User: How can a nanobody grip a site where a tryptophan, a proline and a few aliphatic side chains lie among many charged residues? The target is a 2Fe-2S iron-sulfur cluster binding domain-containing protein from Pseudomonadota.

Target: MPKVTYIEANGDEHVVVAPDGANAMETALENGVPGIDGFCGGQASCATCHVYVDEPWLGVTGKADPAIELALLEPLGATQENSRLACQIKLTRELHGLVLRMPEKQG

Starting nanobody: DVQLVESGGGVVQPGGSLRLSCVASGYTSDFSWMGWYRQAPGKEREKVAHILESGYTDYADSAKGRFTISRDESKNTVYLQMNSLRPEDTAAYYCRAGEIGRSTSYWGQGTLVTVSS

The two are predicted to dock like this:
Amino acid sequence: MPKVTYIEANGDEHVVVAPDGANAMETALENGVPGIDGFCGGQASCATCHVYVDEPWLGVTGKADPAIELALLEPLGATQENSRLACQIKLTRELHGLVLRMPEKQG
Amino acid sequence: DVQLVESGGGVVQPGGSLRLSCVASGYTSDFSWMGWYRQAPGKEREKVAHILESGYTDYADSAKGRFTISRDESKNTVYLQMNSLRPEDTAAYYCRAGEIGRSTSYWGQGTLVTVSS
């Protein structure tokens, strides 16, 4: 069961243990992690689960899909090279120790 | 306190090989990842390679096919085998690691690699 650290923009850390293959957005919501809204229920139709994937993990998570994720995120002006929608991140065993950082606000 | 100590740097001719080592001490939990970065004079520090706790490896484009990251069975030592070295590989090479359940990472002091004709 991978352990994931969610970090708020103010630096507050939330360490969560997730079932293998769990959705990173749903995992945050189920554990009461502030800073992720998830209004679209994980269907990648809104930009309310924006996270920044720490560098060591980008090879496993992959980068944001241009048509699905970046199209929703880029208009909000907070997108970086490591931006993803948390609902598109599957928490597999390879991601044990993953660090996700949240923006100051969700869009 | 976690400490990372690099060794194995030196001067080598183009086409040569070097093996860098980094030994960790003072850690209280397993590392989620370990890796190598480098900084050439006048350039920004850049990723060379990472190895995750799972054994997954990732390389910068400049390193693929020439460099191999690995770690020992105890998982407190990470290596970088550098083959077919070029003058543009000249840099200070830094070990970096992160512990499971922590957001911070640790850096070594660096070891200098010089590739000169």

Expert: It has to cover nonpolar surface while leaving nearby charges either partners or water. Every structure, gain and loss discussed here is a computational estimate, not a measurement. Numbering runs sequentially along each chain, without an antibody scheme.

Initially, binder S32, W33, H50 and L52 gather around target P56 and W57, on a helix. Binder Y37 and R96 engage target E55, while CDR3 reaches the target's strands.

User: What does S29F/S32A/I100V do in the first round?

Expert: It ranks far worse than the start. In CDR1, S29 has no stable contact and S32 rests on target W57 and G97; in CDR3, I100 meets target K3 and H96. The variant cannot be placed reliably, so no single change can be blamed. The parent sequence, meaning the best so far, is unchanged.

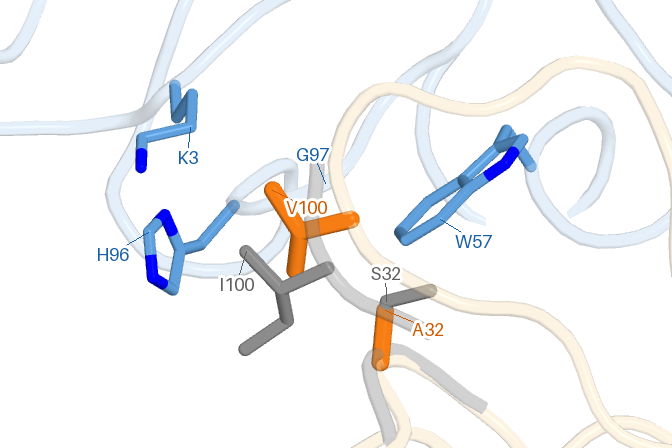
I100V and S32A overlaid on the earlier pose near target K3, W57, H96 and G97, with old side chains gray, new ones orange and target residues blue. Each close-up shows one of several predicted models, with close polar atoms joined by dashes; a bond that most other predictions lack is treated as absent in the text.

User: And H50N, in CDR2?

Expert: Predicted affinity decreases. The histidine ring lies against target E55 and P56, whereas the smaller asparagine only grazes P56. Binder E53 also loses its salt bridge to target R93. Poorer coverage of the helix may be the cost.

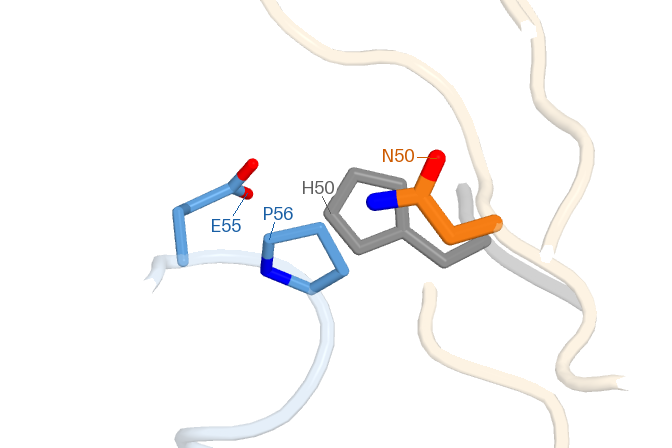
H50N beside target E55 and P56.

User: How does L52I/E53D/S54P fare?

Expert: It comes out far behind in the prediction. These CDR2 residues originally meet target W57, R93 and E94, respectively, and no dependable pose remains. Altered branching, a shorter acid or proline's backbone restriction could each disturb the loop.

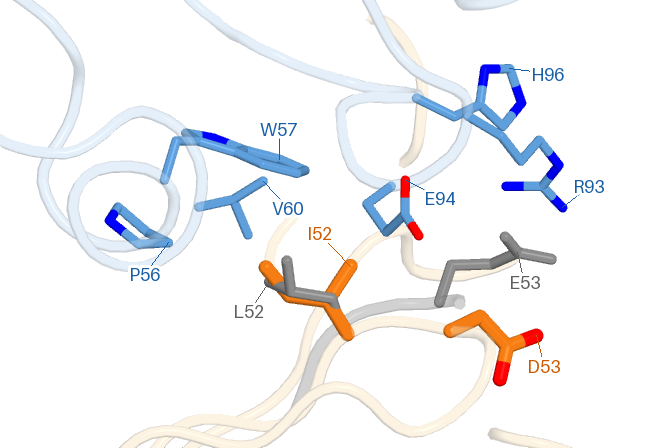
L52I and E53D overlaid on the earlier pose near target W57, R93 and E94.

User: What about I100V/S103G, in CDR3?

Expert: This pair ranks better and becomes the parent sequence. Valine keeps isoleucine's contacts with target K3 and H96. Glycine gives up serine's packing against target I7 and E13, but hydrogen-bonds through its backbone to both E13 and R101 of the target. Its flexibility may help the loop settle there, although binder E53 loses its salt bridge.

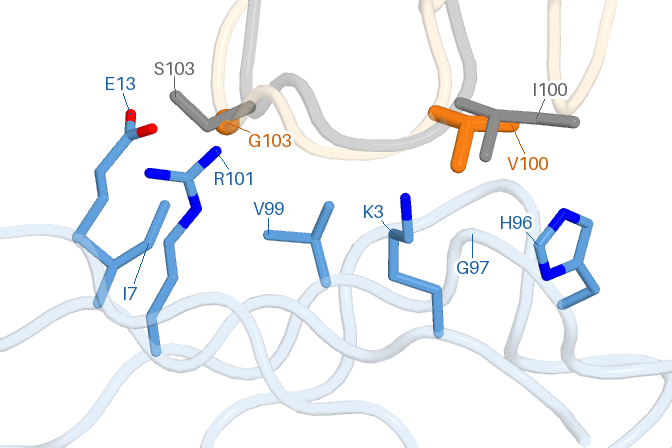
S103G and I100V with target K3, E13, H96 and R101.

User: What happens with S32A/G103T?

Expert: Predicted affinity decreases sharply. Alanine retains target W57 but loses G97. Threonine touches target T5, I7, E13 and V99 and hydrogen-bonds to E13, yet the backbone bond to target R101 disappears. That bond may matter more than added packing.

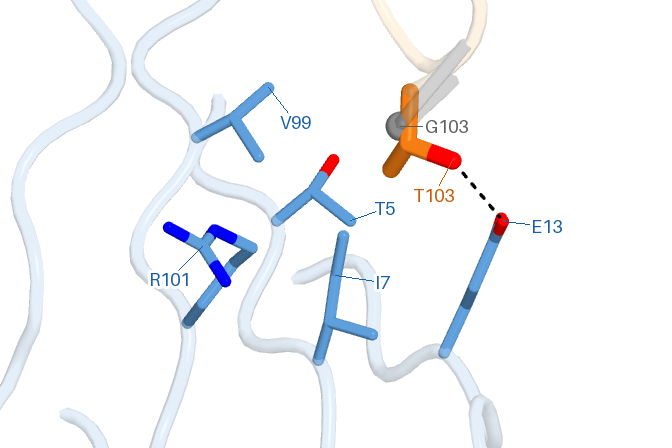
G103T among target T5, I7, E13, V99 and R101.

User: And R96Y/G103T?

Expert: It ranks far worse. In CDR3, arginine's salt bridge to target E55 gives way to a tyrosine with no lasting partner, and threonine again lacks the bond to target R101. Either loss could contribute.

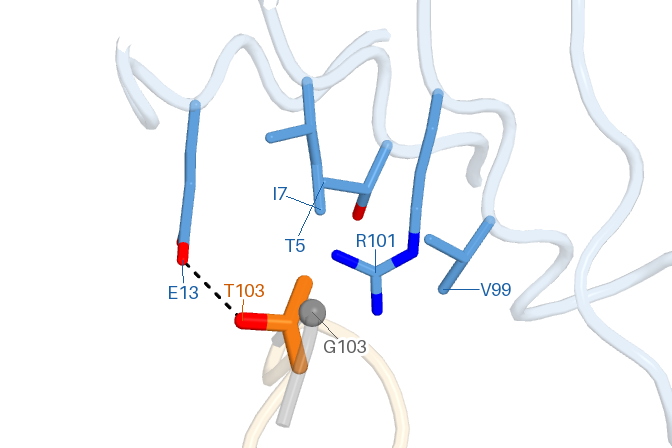
G103T with target I7, E13, V99 and R101.

User: What does S32V/L52F do?

Expert: The variant comes out behind in the prediction. Phenylalanine adds target V60 to leucine's contacts with P56 and W57, but valine keeps only target G97, losing W57. Binder H50 also leaves target E55, so the extra bulk may upset the fit around the helix.

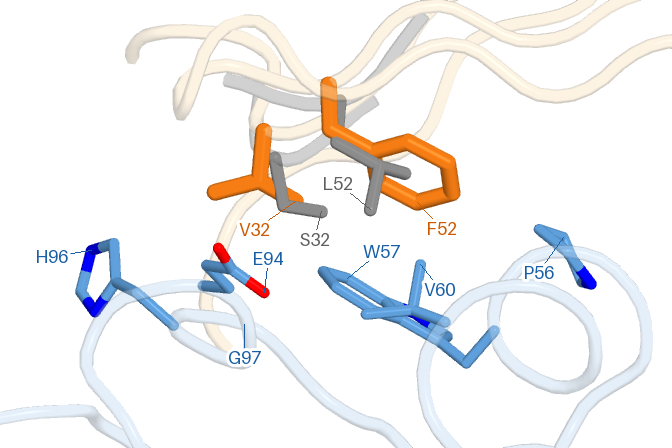
L52F and S32V near target P56, W57, V60 and G97.

User: How about H50Y/E53M/S54T?

Expert: It ranks worse. Tyrosine preserves histidine's packing and adds a hydrogen bond to target E55. Methionine settles against target H96, which glutamate only brushes, and threonine keeps serine's contact with target E94. These contacts do not explain the decline.

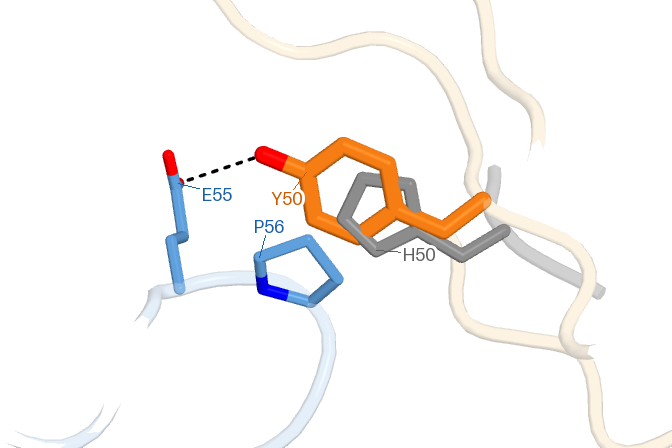
H50Y beside target E55 and P56.

User: What comes of S32T/G101R/G103E?

Expert: Predicted affinity decreases. The new arginine forms a salt bridge with target E13, which G101 hardly reaches. However, glutamate at 103 lies against target R101 without glycine's backbone bonds, and threonine only skims target W57 and G97. The pose shifts, separating binder W33 from target W57, so the new charge pairing may come at the expense of the helix contacts.

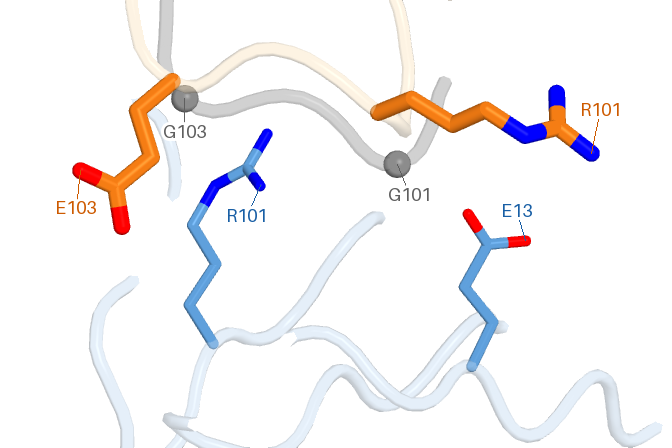
G103E and G101R near target E13 and R101, with the old binder overlaid on the new pose.

User: And S54E/R102F?

Expert: This round ends far behind in the prediction. In the parent sequence, S54 contacts target E94, and R102 in CDR3 lightly touches target T5, E13 and V99. The variant has no trustworthy placement. Adding an acid and removing a base near target glutamates is plausibly unfavorable.

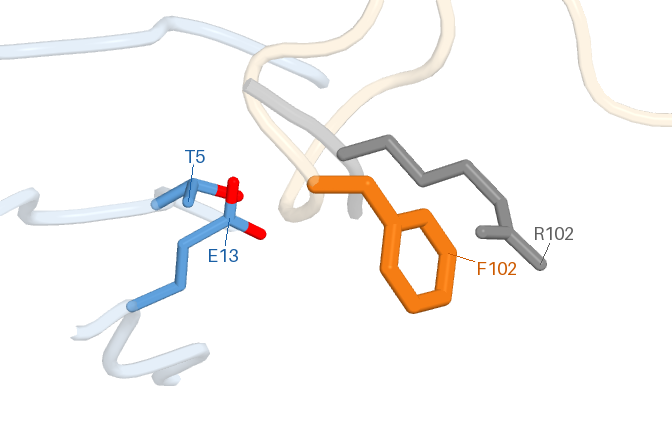
R102F overlaid on the earlier pose near target T5 and E13.

User: Where does L52M/Y56S/G101T land?

Expert: It ranks far worse. Beforehand, L52 covers target P56 and W57, Y56 in CDR2 lies on target G59 and V60 and bonds to G59's backbone, and G101 grazes the strands. With no reliable pose afterward, the cause stays open.

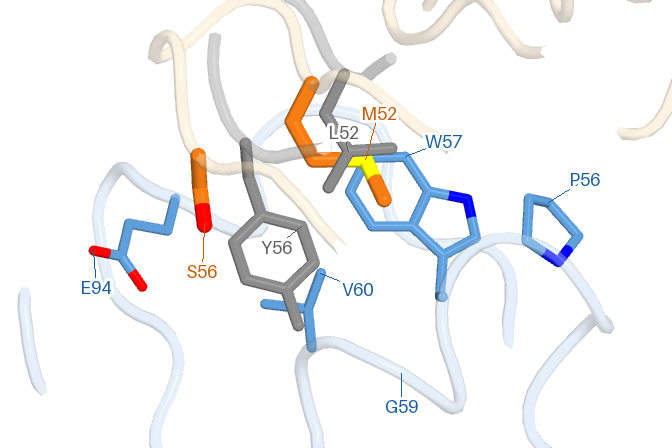
L52M and Y56S with target P56, W57, G59 and V60.

User: What about F31L, in CDR1?

Expert: Predicted affinity increases, and the change is carried forward. Neither residue makes steady contact with the target. Elsewhere, binder H50 trades packing on target E55 for a hydrogen bond to P56's backbone, and binder W33 loses target W57. The benefit seems indirect, perhaps through loop shape.

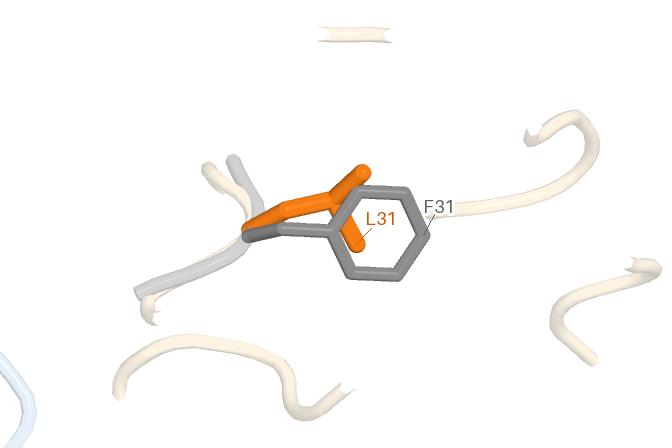
F31L, with no target residue close enough to draw.

User: How does D30N/S32N/Y56S compare?

Expert: It falls far behind in the prediction. Position 30 in CDR1 stays unengaged, while N32 keeps target W57 and bonds to G97's backbone. Serine at 56 exchanges tyrosine's contacts for a hydrogen bond to target E94. Binder L52, S54 and V100 each lose some packing, which the new bonds apparently cannot offset.

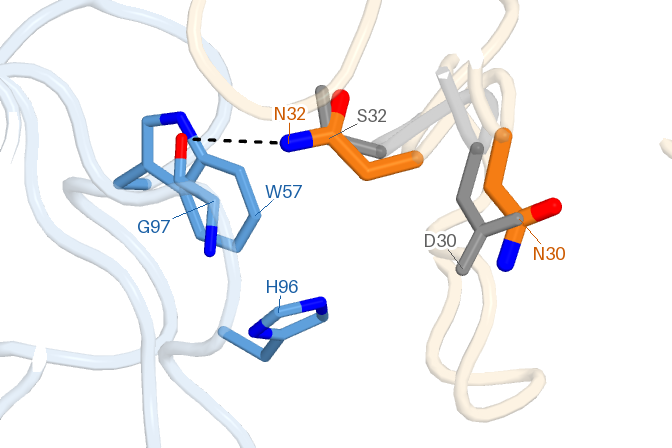
S32N and D30N with target W57, H96 and G97.

User: And S32A/E53L/Y56N?

Expert: This comes out ahead in the prediction and becomes the parent sequence. Alanine keeps target W57 but not G97, leucine brushes target H96 as glutamate does, and asparagine retains only a faint touch on target V60. Binder W33 regains target W57. That recovery, or removing an acid near an acidic surface, may help, but no change is isolated.

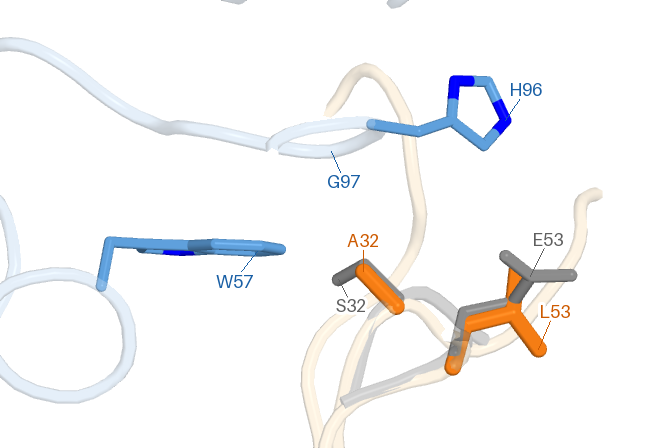
S32A and E53L near target W57, H96 and G97.

User: What does N56R/G98L do?

Expert: It ranks worse. Arginine engages target V60 more fully and forms a salt bridge with target E94. In CDR3, leucine grazes target W57, G97 and V99, where glycine has no stable contact. The added contacts leave the result unexplained.

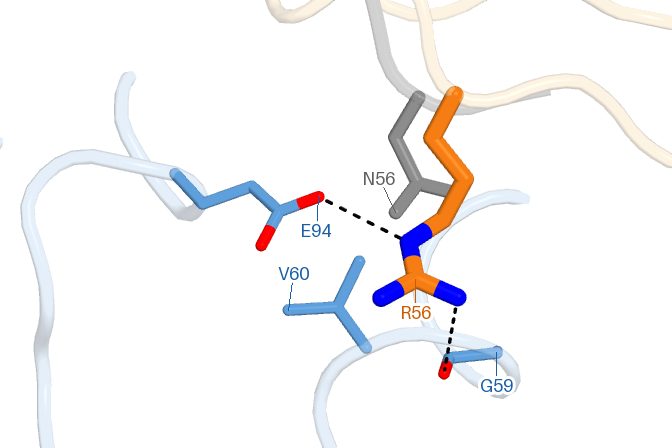
N56R with target G59, V60 and E94.

User: How about A32Y/L53Y/G103A?

Expert: There is a large decrease in predicted affinity. Tyrosines replace smaller residues beside target W57 and H96, and a methyl group appears where glycine bonds to target E13 and R101. Crowding is plausible, though there is no credible pose to confirm it.

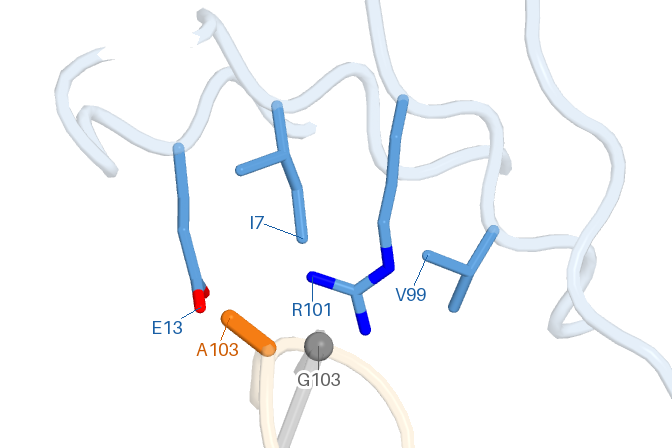
G103A overlaid on the earlier pose near target I7, E13, V99 and R101.

User: What follows from G101F/T104I?

Expert: The pair ranks far worse. Both original CDR3 residues lightly touch target E13, and G101 also skims target K3, T5 and V15. The variant's placement is uncertain; larger nonpolar groups may suit this partly charged surface poorly.

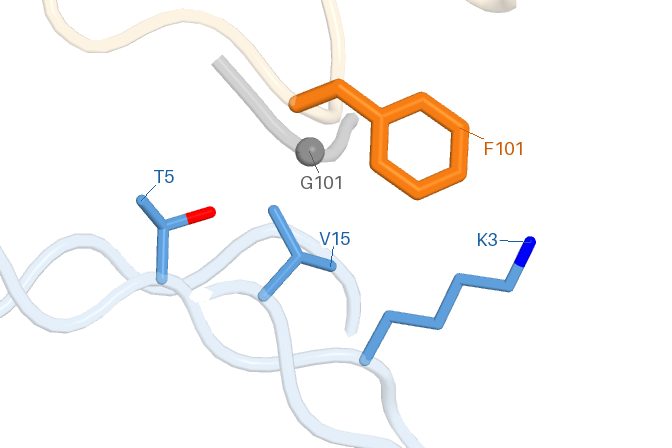
G101F near target K3, T5 and V15.

User: And N56Y/V100I/G103S?

Expert: Restoring these starting residues puts the design far behind in the prediction. Tyrosine recovers target G59 and V60, and isoleucine matches valine's contacts. Serine meets target I7 and E13 but lacks the backbone bond to target R101, and framework K47 loses its packing on target E55. This fits a preference for glycine at 103 without proving it.

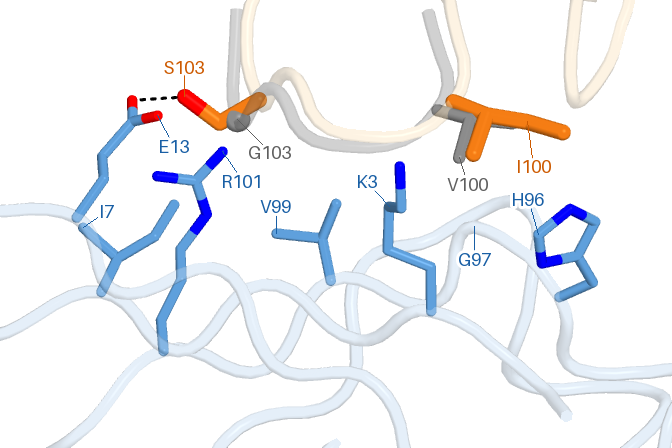
G103S and V100I with target K3, I7, E13, H96 and R101.

User: Which design ranks best overall?

Expert: The one carrying F31L/S32A/E53L/Y56N/I100V/S103G, which ranks far better than the start and has a confidently predicted interface.

Its sequence: DVQLVESGGGVVQPGGSLRLSCVASGYTSDLAWMGWYRQAPGKEREKVAHILLSGNTDYADSAKGRFTISRDESKNTVYLQMNSLRPEDTAAYYCRAGEVGRGTSYWGQGTLVTVSS

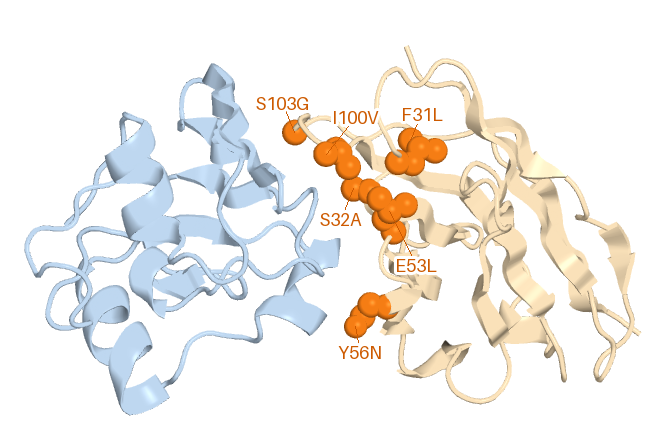
The whole final complex, with the target pale blue, the binder pale orange and side chains that differ from the start as orange spheres.

User: So what does this target want from a binder?

Expert: The predictions favor covering target P56 and W57 with aromatic W33, aliphatic L52 and a small residue at 32, while H50 bonds to the target's P56 backbone. Binder K47 supplies a positive partner for target E55, although binder D58 leaves a like charge nearby, and small S54 rests on target E94.

In CDR3, they favor compact V100 against target K3, H96 and G97, and G103 with backbone bonds to target E13 and R101. Every replacement of that glycine ranks lower, though always alongside other changes. Leucine at binder position 31 is the only gain shown by a lone change, despite making no steady contact.

The predictions argue against asparagine at 50, and against combinations that enlarge binder positions 32, 101 or 103. An extra salt bridge or more packing is not enough by itself to raise predicted affinity.